The target is 6,7-dimethyl-8-ribityllumazine synthase from Candidatus Sysuiplasma superficiale.

Target sequence: MPGRTKARAAIVCSEFNEEITSRMFSRATERCRENGMAVTATCIVPGAFDIPLFLDLLLSRRDVDCAITLGAIVKGDTDHDSVIAREVASSVVGLSLKHGKPVALGISGPGMTWEQASDRAEEYAVRAADAAMKMTLTLRKMRRARRRNAE

Starting nanobody, numbered sequentially along its chain: QVQLVESGGGLVQAGGSLRLSCAASGRGFSMMPMGWFRQAPGKEREFVAAINSPGDKTYYADSVKGRFTISRDNAKNTVYLQMNSLKPEDTAVYYCAAFLSFIGEGLDADQADYWGQGTQVTVSS

Backbone model:
Amino acid sequence: MPGRTKARAAIVCSEFNEEITSRMFSRATERCRENGMAVTATCIVPGAFDIPLFLDLLLSRRDVDCAITLGAIVKGDTDHDSVIAREVASSVVGLSLKHGKPVALGISGPGMTWEQASDRAEEYAVRAADAAMKMTLTLRKMRRARRRNAE
Amino acid sequence: QVQLVESGGGLVQAGGSLRLSCAASGRGFSMMPMGWFRQAPGKEREFVAAINSPGDKTYYADSVKGRFTISRDNAKNTVYLQMNSLKPEDTAVYYCAAFLSFIGEGLDADQADYWGQGTQVTVSS
């Protein structure tokens, strides 16, 4: 029951804007515990752009059922905040499909001020942890149904 | 970018107690699993205790279970090691370590990203 019914999550968290992202990390970890998810791996990376490489490594693990990505892209960090945010999100979706494992996108921005990102940090973290759990359970249910139809 | 400073070491009689502190400066302490390691003269550095980022899971070497307690205060950026029922075999330099990544339940010295300078603990018989 415990080991087979619980999701096992990896968390990849950017330390850029770390006052915000450390709160996101703490709240996501707490929410995973509340949901019955075990956090089996964590990785702190310099910035949001660095998330996909380490996400790929962690998603390859047999003890990882899903992943949660955390970060904050604040308005004005670069001239290309929106492009960087799109490229990271696209890579995260691609890695989710590559590994057949849910990945929750908990990266705030672009276009938020520091204050806006700070005010919503815990909200983004909770949504990401909840999405990771819900998607993992849904995927398992659909895979069971598919196996029954193929018998 | 994290600096770690241990304190609280010293000389103590067997059966006594000490509390070590590790103060972290820099950013990101609350996201980092933390650990204590020790090195006796002529021996390799060995794992003592570890604590996850929120502070709600702890891990201990078999040789210290029931005697040592690791804890953390994220508001003060500090990790503690309460050492009770000390034995001469606990004599070592104790090091605080911080981790940017954590995989599974084990922590090896090779995985540590930041180290403190160490504090000497000497237990007399």

All structures and binding outcomes here are computed predictions, not laboratory measurements.

## Design 1: S30R

Q: In the binder's CDR1, S30 grazes target S22 and S26. What does S30R do?

A: Predicted binding is about the same, so the starting design remains the current lead. Arginine also brushes target F25, but finds no firm partner.

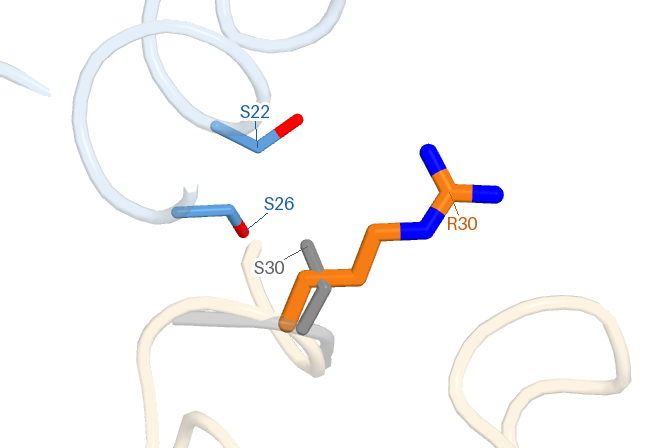
S30R near target S22 and S26, with the old side chain gray, the new one orange and target residues blue. The close-ups each come from a single predicted structure, whose polar contacts are dashed; some don't hold up in repeat predictions, and the text doesn't count them.

## Design 2: S101P

Q: S101, in CDR3, rests against target C43. How does S101P fare?

A: It scores far below the current lead, with no reliable pose. Binder residues 100 and 102 make backbone hydrogen bonds with the target's I44 and T42, and a rigid proline between them probably disrupts this strand pairing.

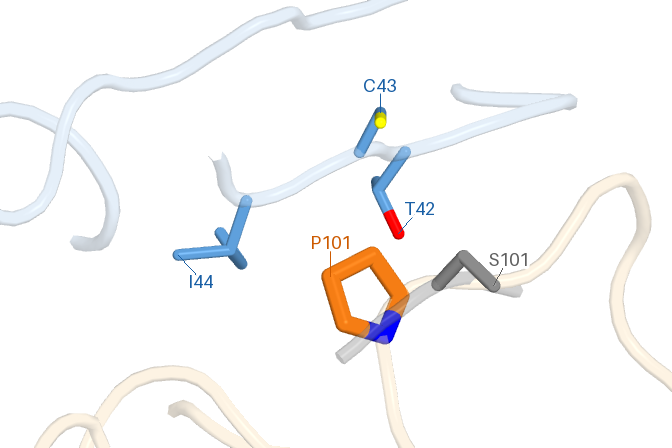
S101P beside target T42, C43 and I44.

## Design 3: G104K

Q: G104 in CDR3 forms a backbone hydrogen bond with target T40. What happens with G104K?

A: Predicted binding is stronger, and this becomes the current lead. The lysine has no stable target contact, but binder I103 now packs against target A41, and binder E105 forms a salt bridge with target R61. Replacing flexible glycine may reshape the loop to its neighbors' advantage.

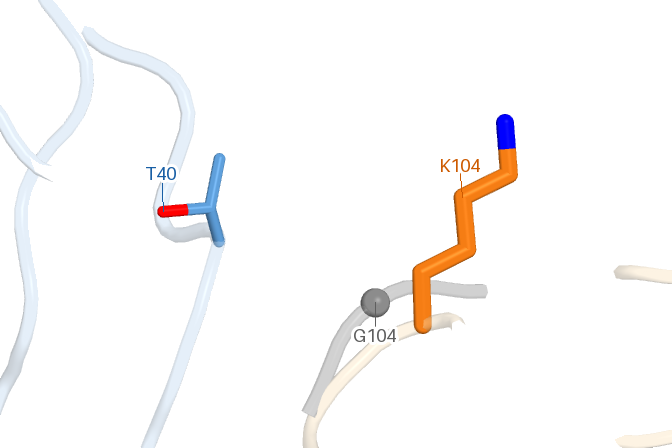
G104K near target T40.

## Design 4: P54A

Q: CDR2's P54 packs against T29 on a target helix. Does P54A matter?

A: The edit is predicted to be neutral and is not kept. Alanine only skims T29, suggesting that the proline's packing contributes little here.

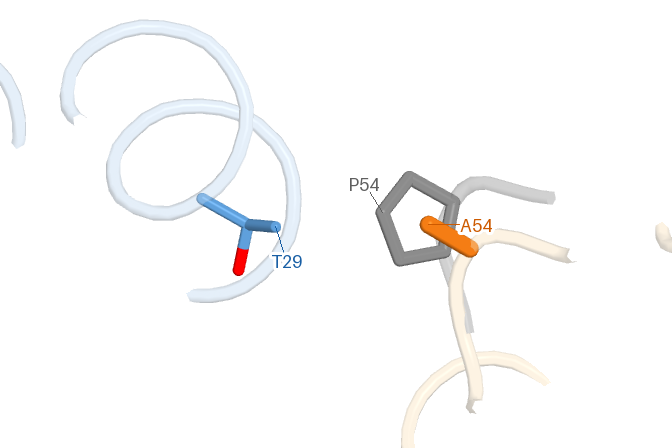
P54A beside target T29.

## Design 5: L100A

Q: CDR3's L100 meets target I44 through both packing and a backbone hydrogen bond. What about L100A?

A: It scores below the current lead. The hydrogen bond survives, but the packing goes and the pose shifts. The binder picks up contacts with target E15, T42 and T40 while losing A41 packing and the R61 salt bridge. A longer side chain probably helps seat the loop.

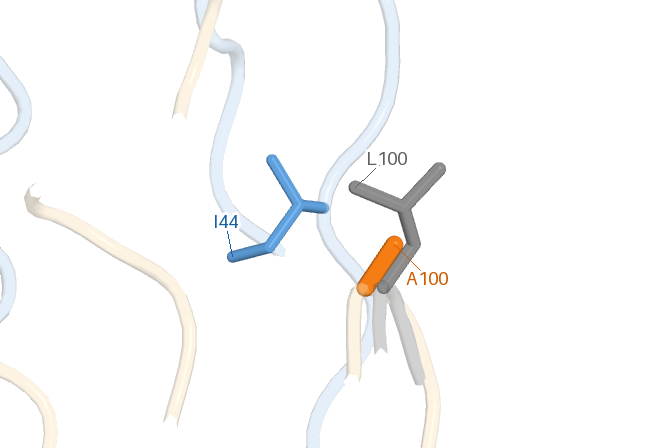
L100A beside target I44.

## Design 6: L100K/S101L

Q: Binder L100 lies against target I44, and S101 against C43. How does L100K/S101L compare?

A: The pair is predicted to be beneficial and becomes the current lead. K100 keeps the backbone bond and adds a salt bridge to target E15, while L101 packs on C43. Both charge pairing and a more hydrophobic contact could help, but their shares cannot be separated.

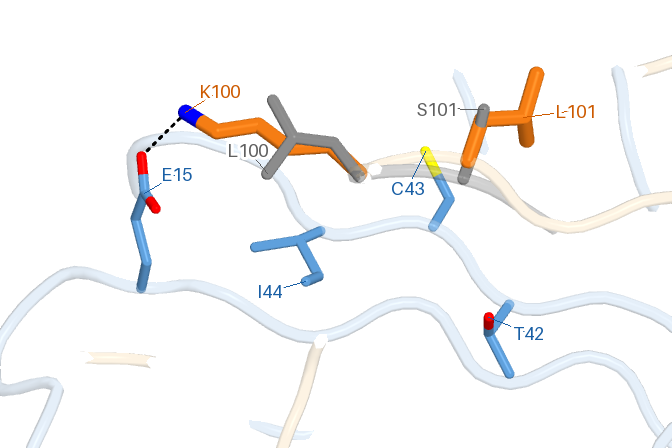
L100K/S101L with target E15, T42, C43 and I44.

## Design 7: N52I

Q: N52 in CDR2 has no lasting contact with the target. What does N52I change?

A: Predicted binding holds level, and the current lead stays. Isoleucine finds no steady partner either. Elsewhere, binder R27 gains packing on target E18 while I103 loses it on target A41.

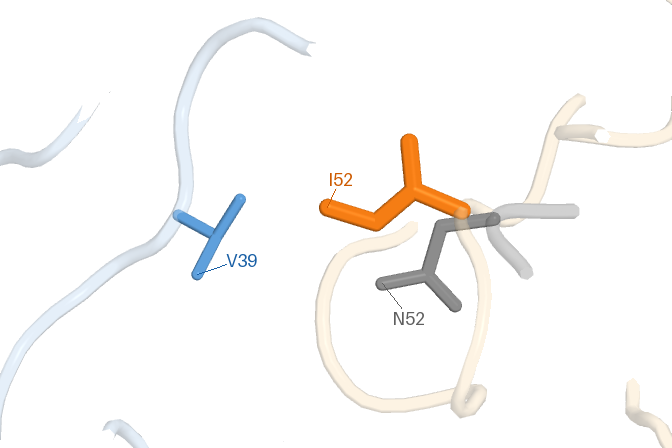
N52I near target V39.

## Design 8: G55S

Q: G55, also in CDR2, makes no consistent target contact. How does G55S do?

A: Predicted binding is weaker. Serine also stays clear of the target, so contacts do not explain the result. The loop may need a backbone shape that glycine adopts more easily.

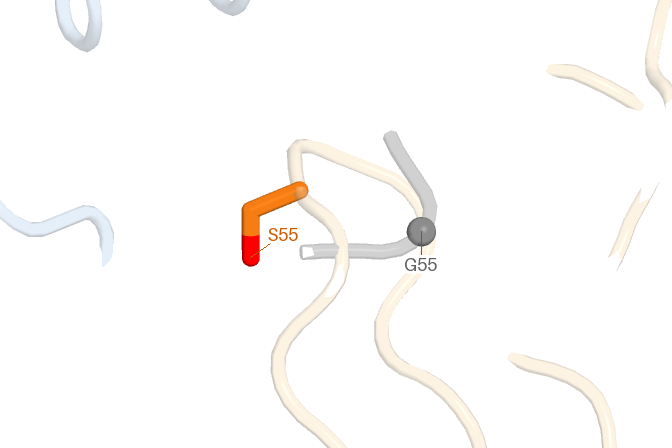
G55S, with the old binder overlaid on the new pose and no target residue close enough to draw.

## Design 9: L101R

Q: Binder L101 packs against target C43. What is the effect of L101R?

A: It is predicted to be strongly deleterious, and no convincing pose emerges. A long, charged side chain is probably hard to accommodate against this nonpolar spot.

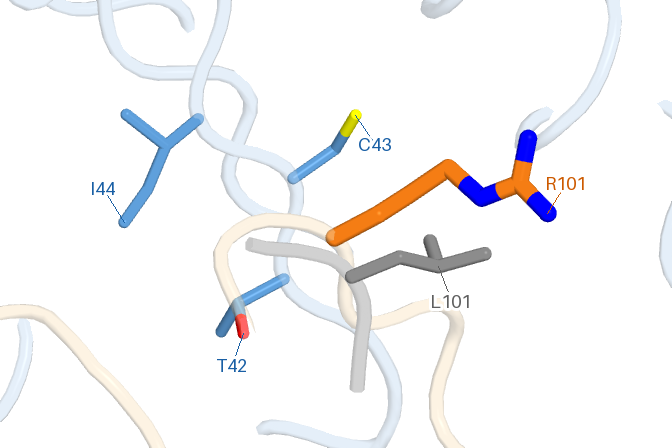
L101R overlaid on the earlier design's pose, beside target T42, C43 and I44.

## Design 10: I103D

Q: I103 in CDR3 packs against target A41 and R61. How does I103D turn out?

A: Predicted binding is much weaker, with no dependable pose. Aspartate could in principle pair with R61, but the site seems to need nonpolar contact with alanine and the arginine's hydrocarbon stem.

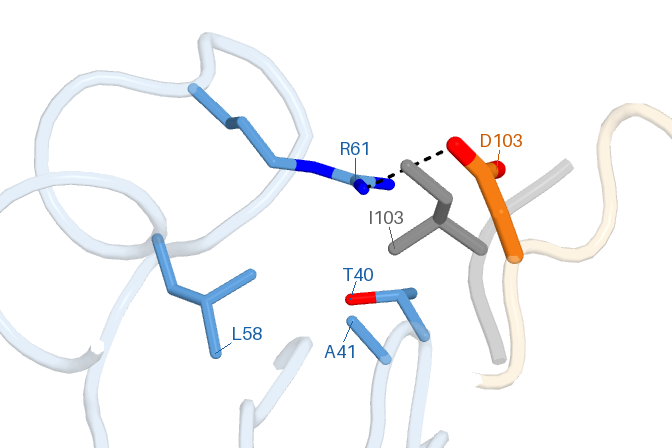
I103D among target T40, A41, L58 and R61.

## Design 11: L101H/I103L

Q: Binder L101 contacts target C43, while I103 contacts A41 and R61. What does L101H/I103L do?

A: The pair scores below the current lead. L103 retains both partners, but H101 only brushes target T42 and C43. The polar ring may fit poorly, though this design alone cannot assign the loss.

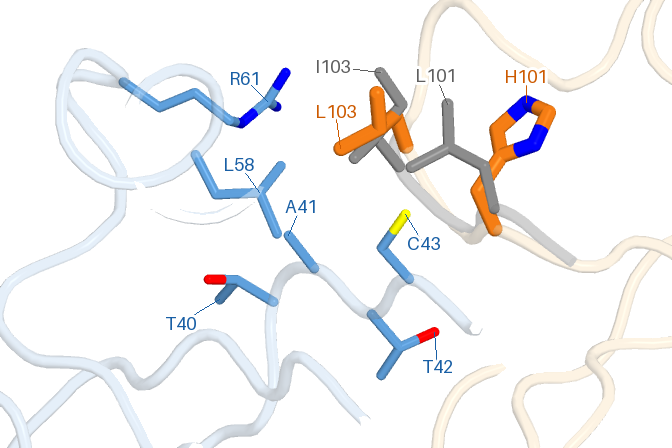
L101H/I103L with target T40, A41, T42, C43, L58 and R61.

## Design 12: S53V/F102T

Q: CDR2's S53 sits against target F25, and CDR3's F102 pairs its backbone with target T42. What comes of S53V/F102T?

A: Predicted binding is far weaker. Both contacts persist, and T102 even adds a hydrogen bond to T42, but the binder loses its A41 packing and R61 salt bridge. The phenylalanine may support CDR3's shape, although either edit could be responsible.

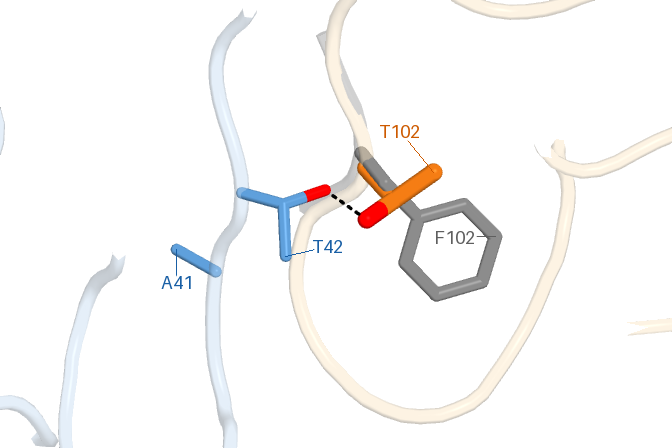
The F102T edit beside target A41 and T42.

## Design 13: I103L

Q: Binder I103 rests on target A41 and R61. What about I103L alone?

A: It scores above the current lead and replaces it. Leucine keeps only the R61 packing, while binder K104 gains contact with target D63, and R27 with target E18. Its different branching may let the loop settle better. This also points to L101H as the liability in design 11.

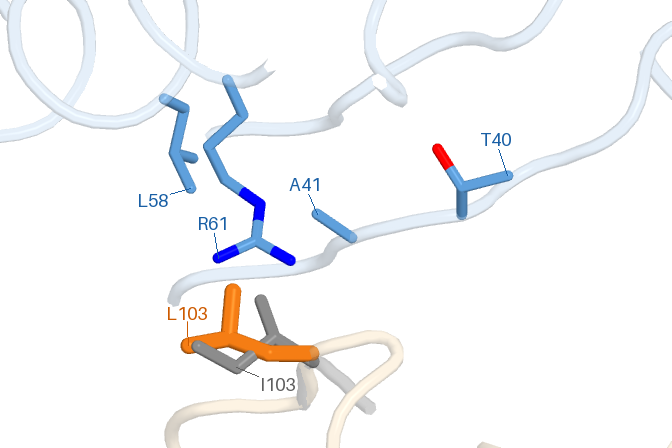
I103L among target T40, A41, L58 and R61.

## Design 14: M31Y/K100V

Q: CDR1's M31 packs on target S22, F25 and I44, while K100 engages target E15 and I44. How does M31Y/K100V fare?

A: The pair is predicted to be deleterious. Y31 packs on target S26 instead, and V100 holds I44 but cannot form the E15 salt bridge. Binder M32 gains I44 packing, while contacts with target E18 and D63 disappear. Either edit could account for the drop.

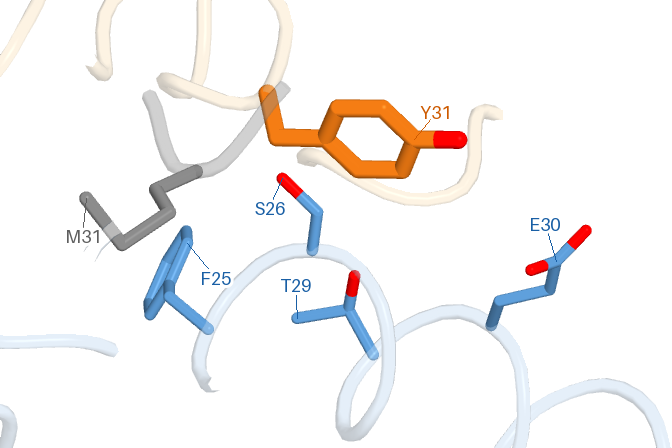
M31Y near target F25, S26, T29 and E30, with the old binder overlaid on the new pose.

## Design 15: M32P

Q: M32 in CDR1 only grazes target I44. What does M32P do?

A: Predicted binding is essentially unchanged, and the edit is set aside. Proline makes no steady target contact. Binder F29 gains packing on target C13, E15 and E18, perhaps offsetting contacts lost by binder R27, G28 and M31.

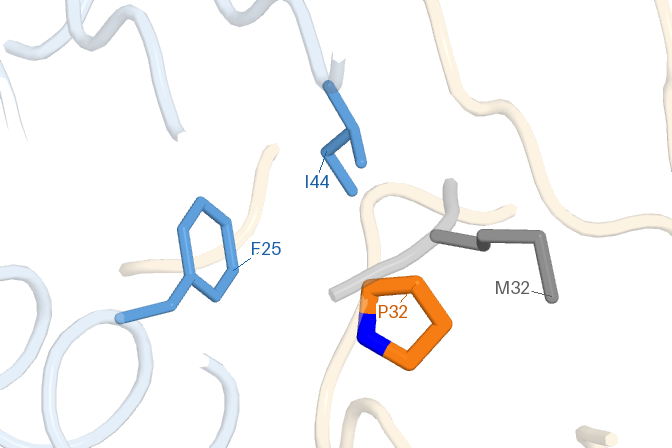
M32P near target F25 and I44.

## Design 16: S53L

Q: Binder S53 lies against target F25. How does S53L compare?

A: Predicted binding is stronger, giving a new current lead. Leucine spans target F25 and T29, probably covering this helix face better than serine. The pose also shifts: binder G28 moves its hydrogen bond from target E18 to S22, and F29 packs on target C13 and E15. Binder R27 and M31 lose their packing on E18 and S22, respectively.

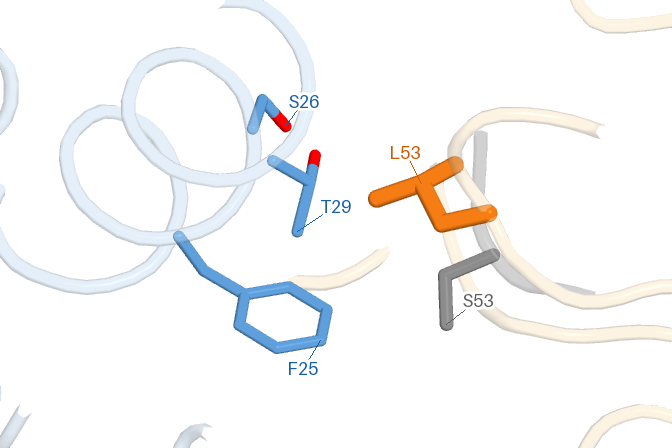
S53L beside target F25, S26 and T29.

## Design 17: M32P

Q: In the current lead, binder M32 packs against target I44. What does M32P do in this setting?

A: It scores far below the current lead. Proline again has no stable target contact, but this time it replaces real packing. That loss, or proline's constraint on the repositioned loop, may explain why a previously neutral edit is now costly.

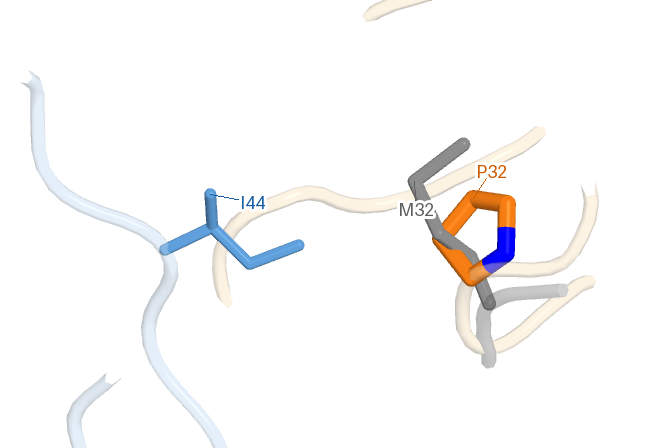
M32P beside target I44.

## Design 18: F29K

Q: CDR1's F29 nestles among target C13, E15, E18, T21, S22, F25 and I44. What happens with F29K?

A: Predicted binding is weaker. Lysine merely brushes S22 and forms no salt bridge with either glutamate. Despite its acidic residues, this pocket appears to prefer a broad hydrophobic ring.

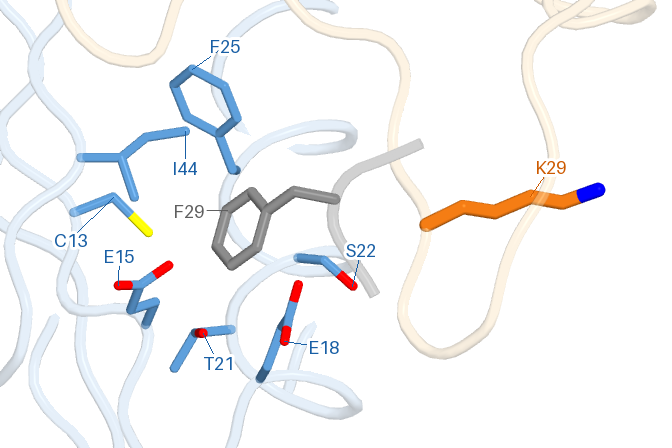
F29K among target C13, E15, E18, T21, S22, F25 and I44.

## What the target wants

The best design overall is design 16, which carries S53L/L100K/S101L/I103L/G104K. It scores far above the start and has a confidently modelled interface.

Final sequence: QVQLVESGGGLVQAGGSLRLSCAASGRGFSMMPMGWFRQAPGKEREFVAAINLPGDKTYYADSVKGRFTISRDNAKNTVYLQMNSLKPEDTAVYYCAAFKLFLKEGLDADQADYWGQGTQVTVSS

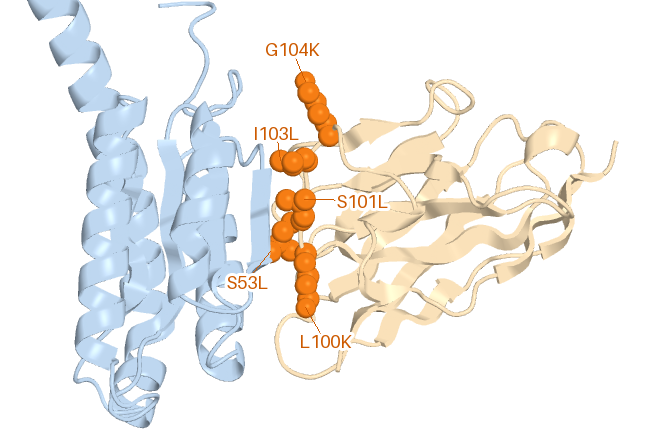
The final complex, with the target pale blue, the binder pale orange and side chains that differ from the start as orange spheres.

The predictions favor a CDR3 that pairs with the target's T42–I44 strand through the backbones of binder residues 100 and 102. Position 100 suits a long side chain, with lysine reaching both target I44 and E15. Leucine fits at 101 against target C43, and at 103 against target A41 and R61. Lysine at 104 seems to help indirectly, letting binder E105 pair with R61.

Around the target's F25 helix, the predictions favor hydrophobic packing: binder F29 in its pocket, M32 on target I44, and L53 across target F25 and T29. They argue against proline, arginine or histidine at 101, aspartate at 103, lysine at 29, serine at 55 and alanine at 100, and against proline at 32 once the methionine there packs on the target.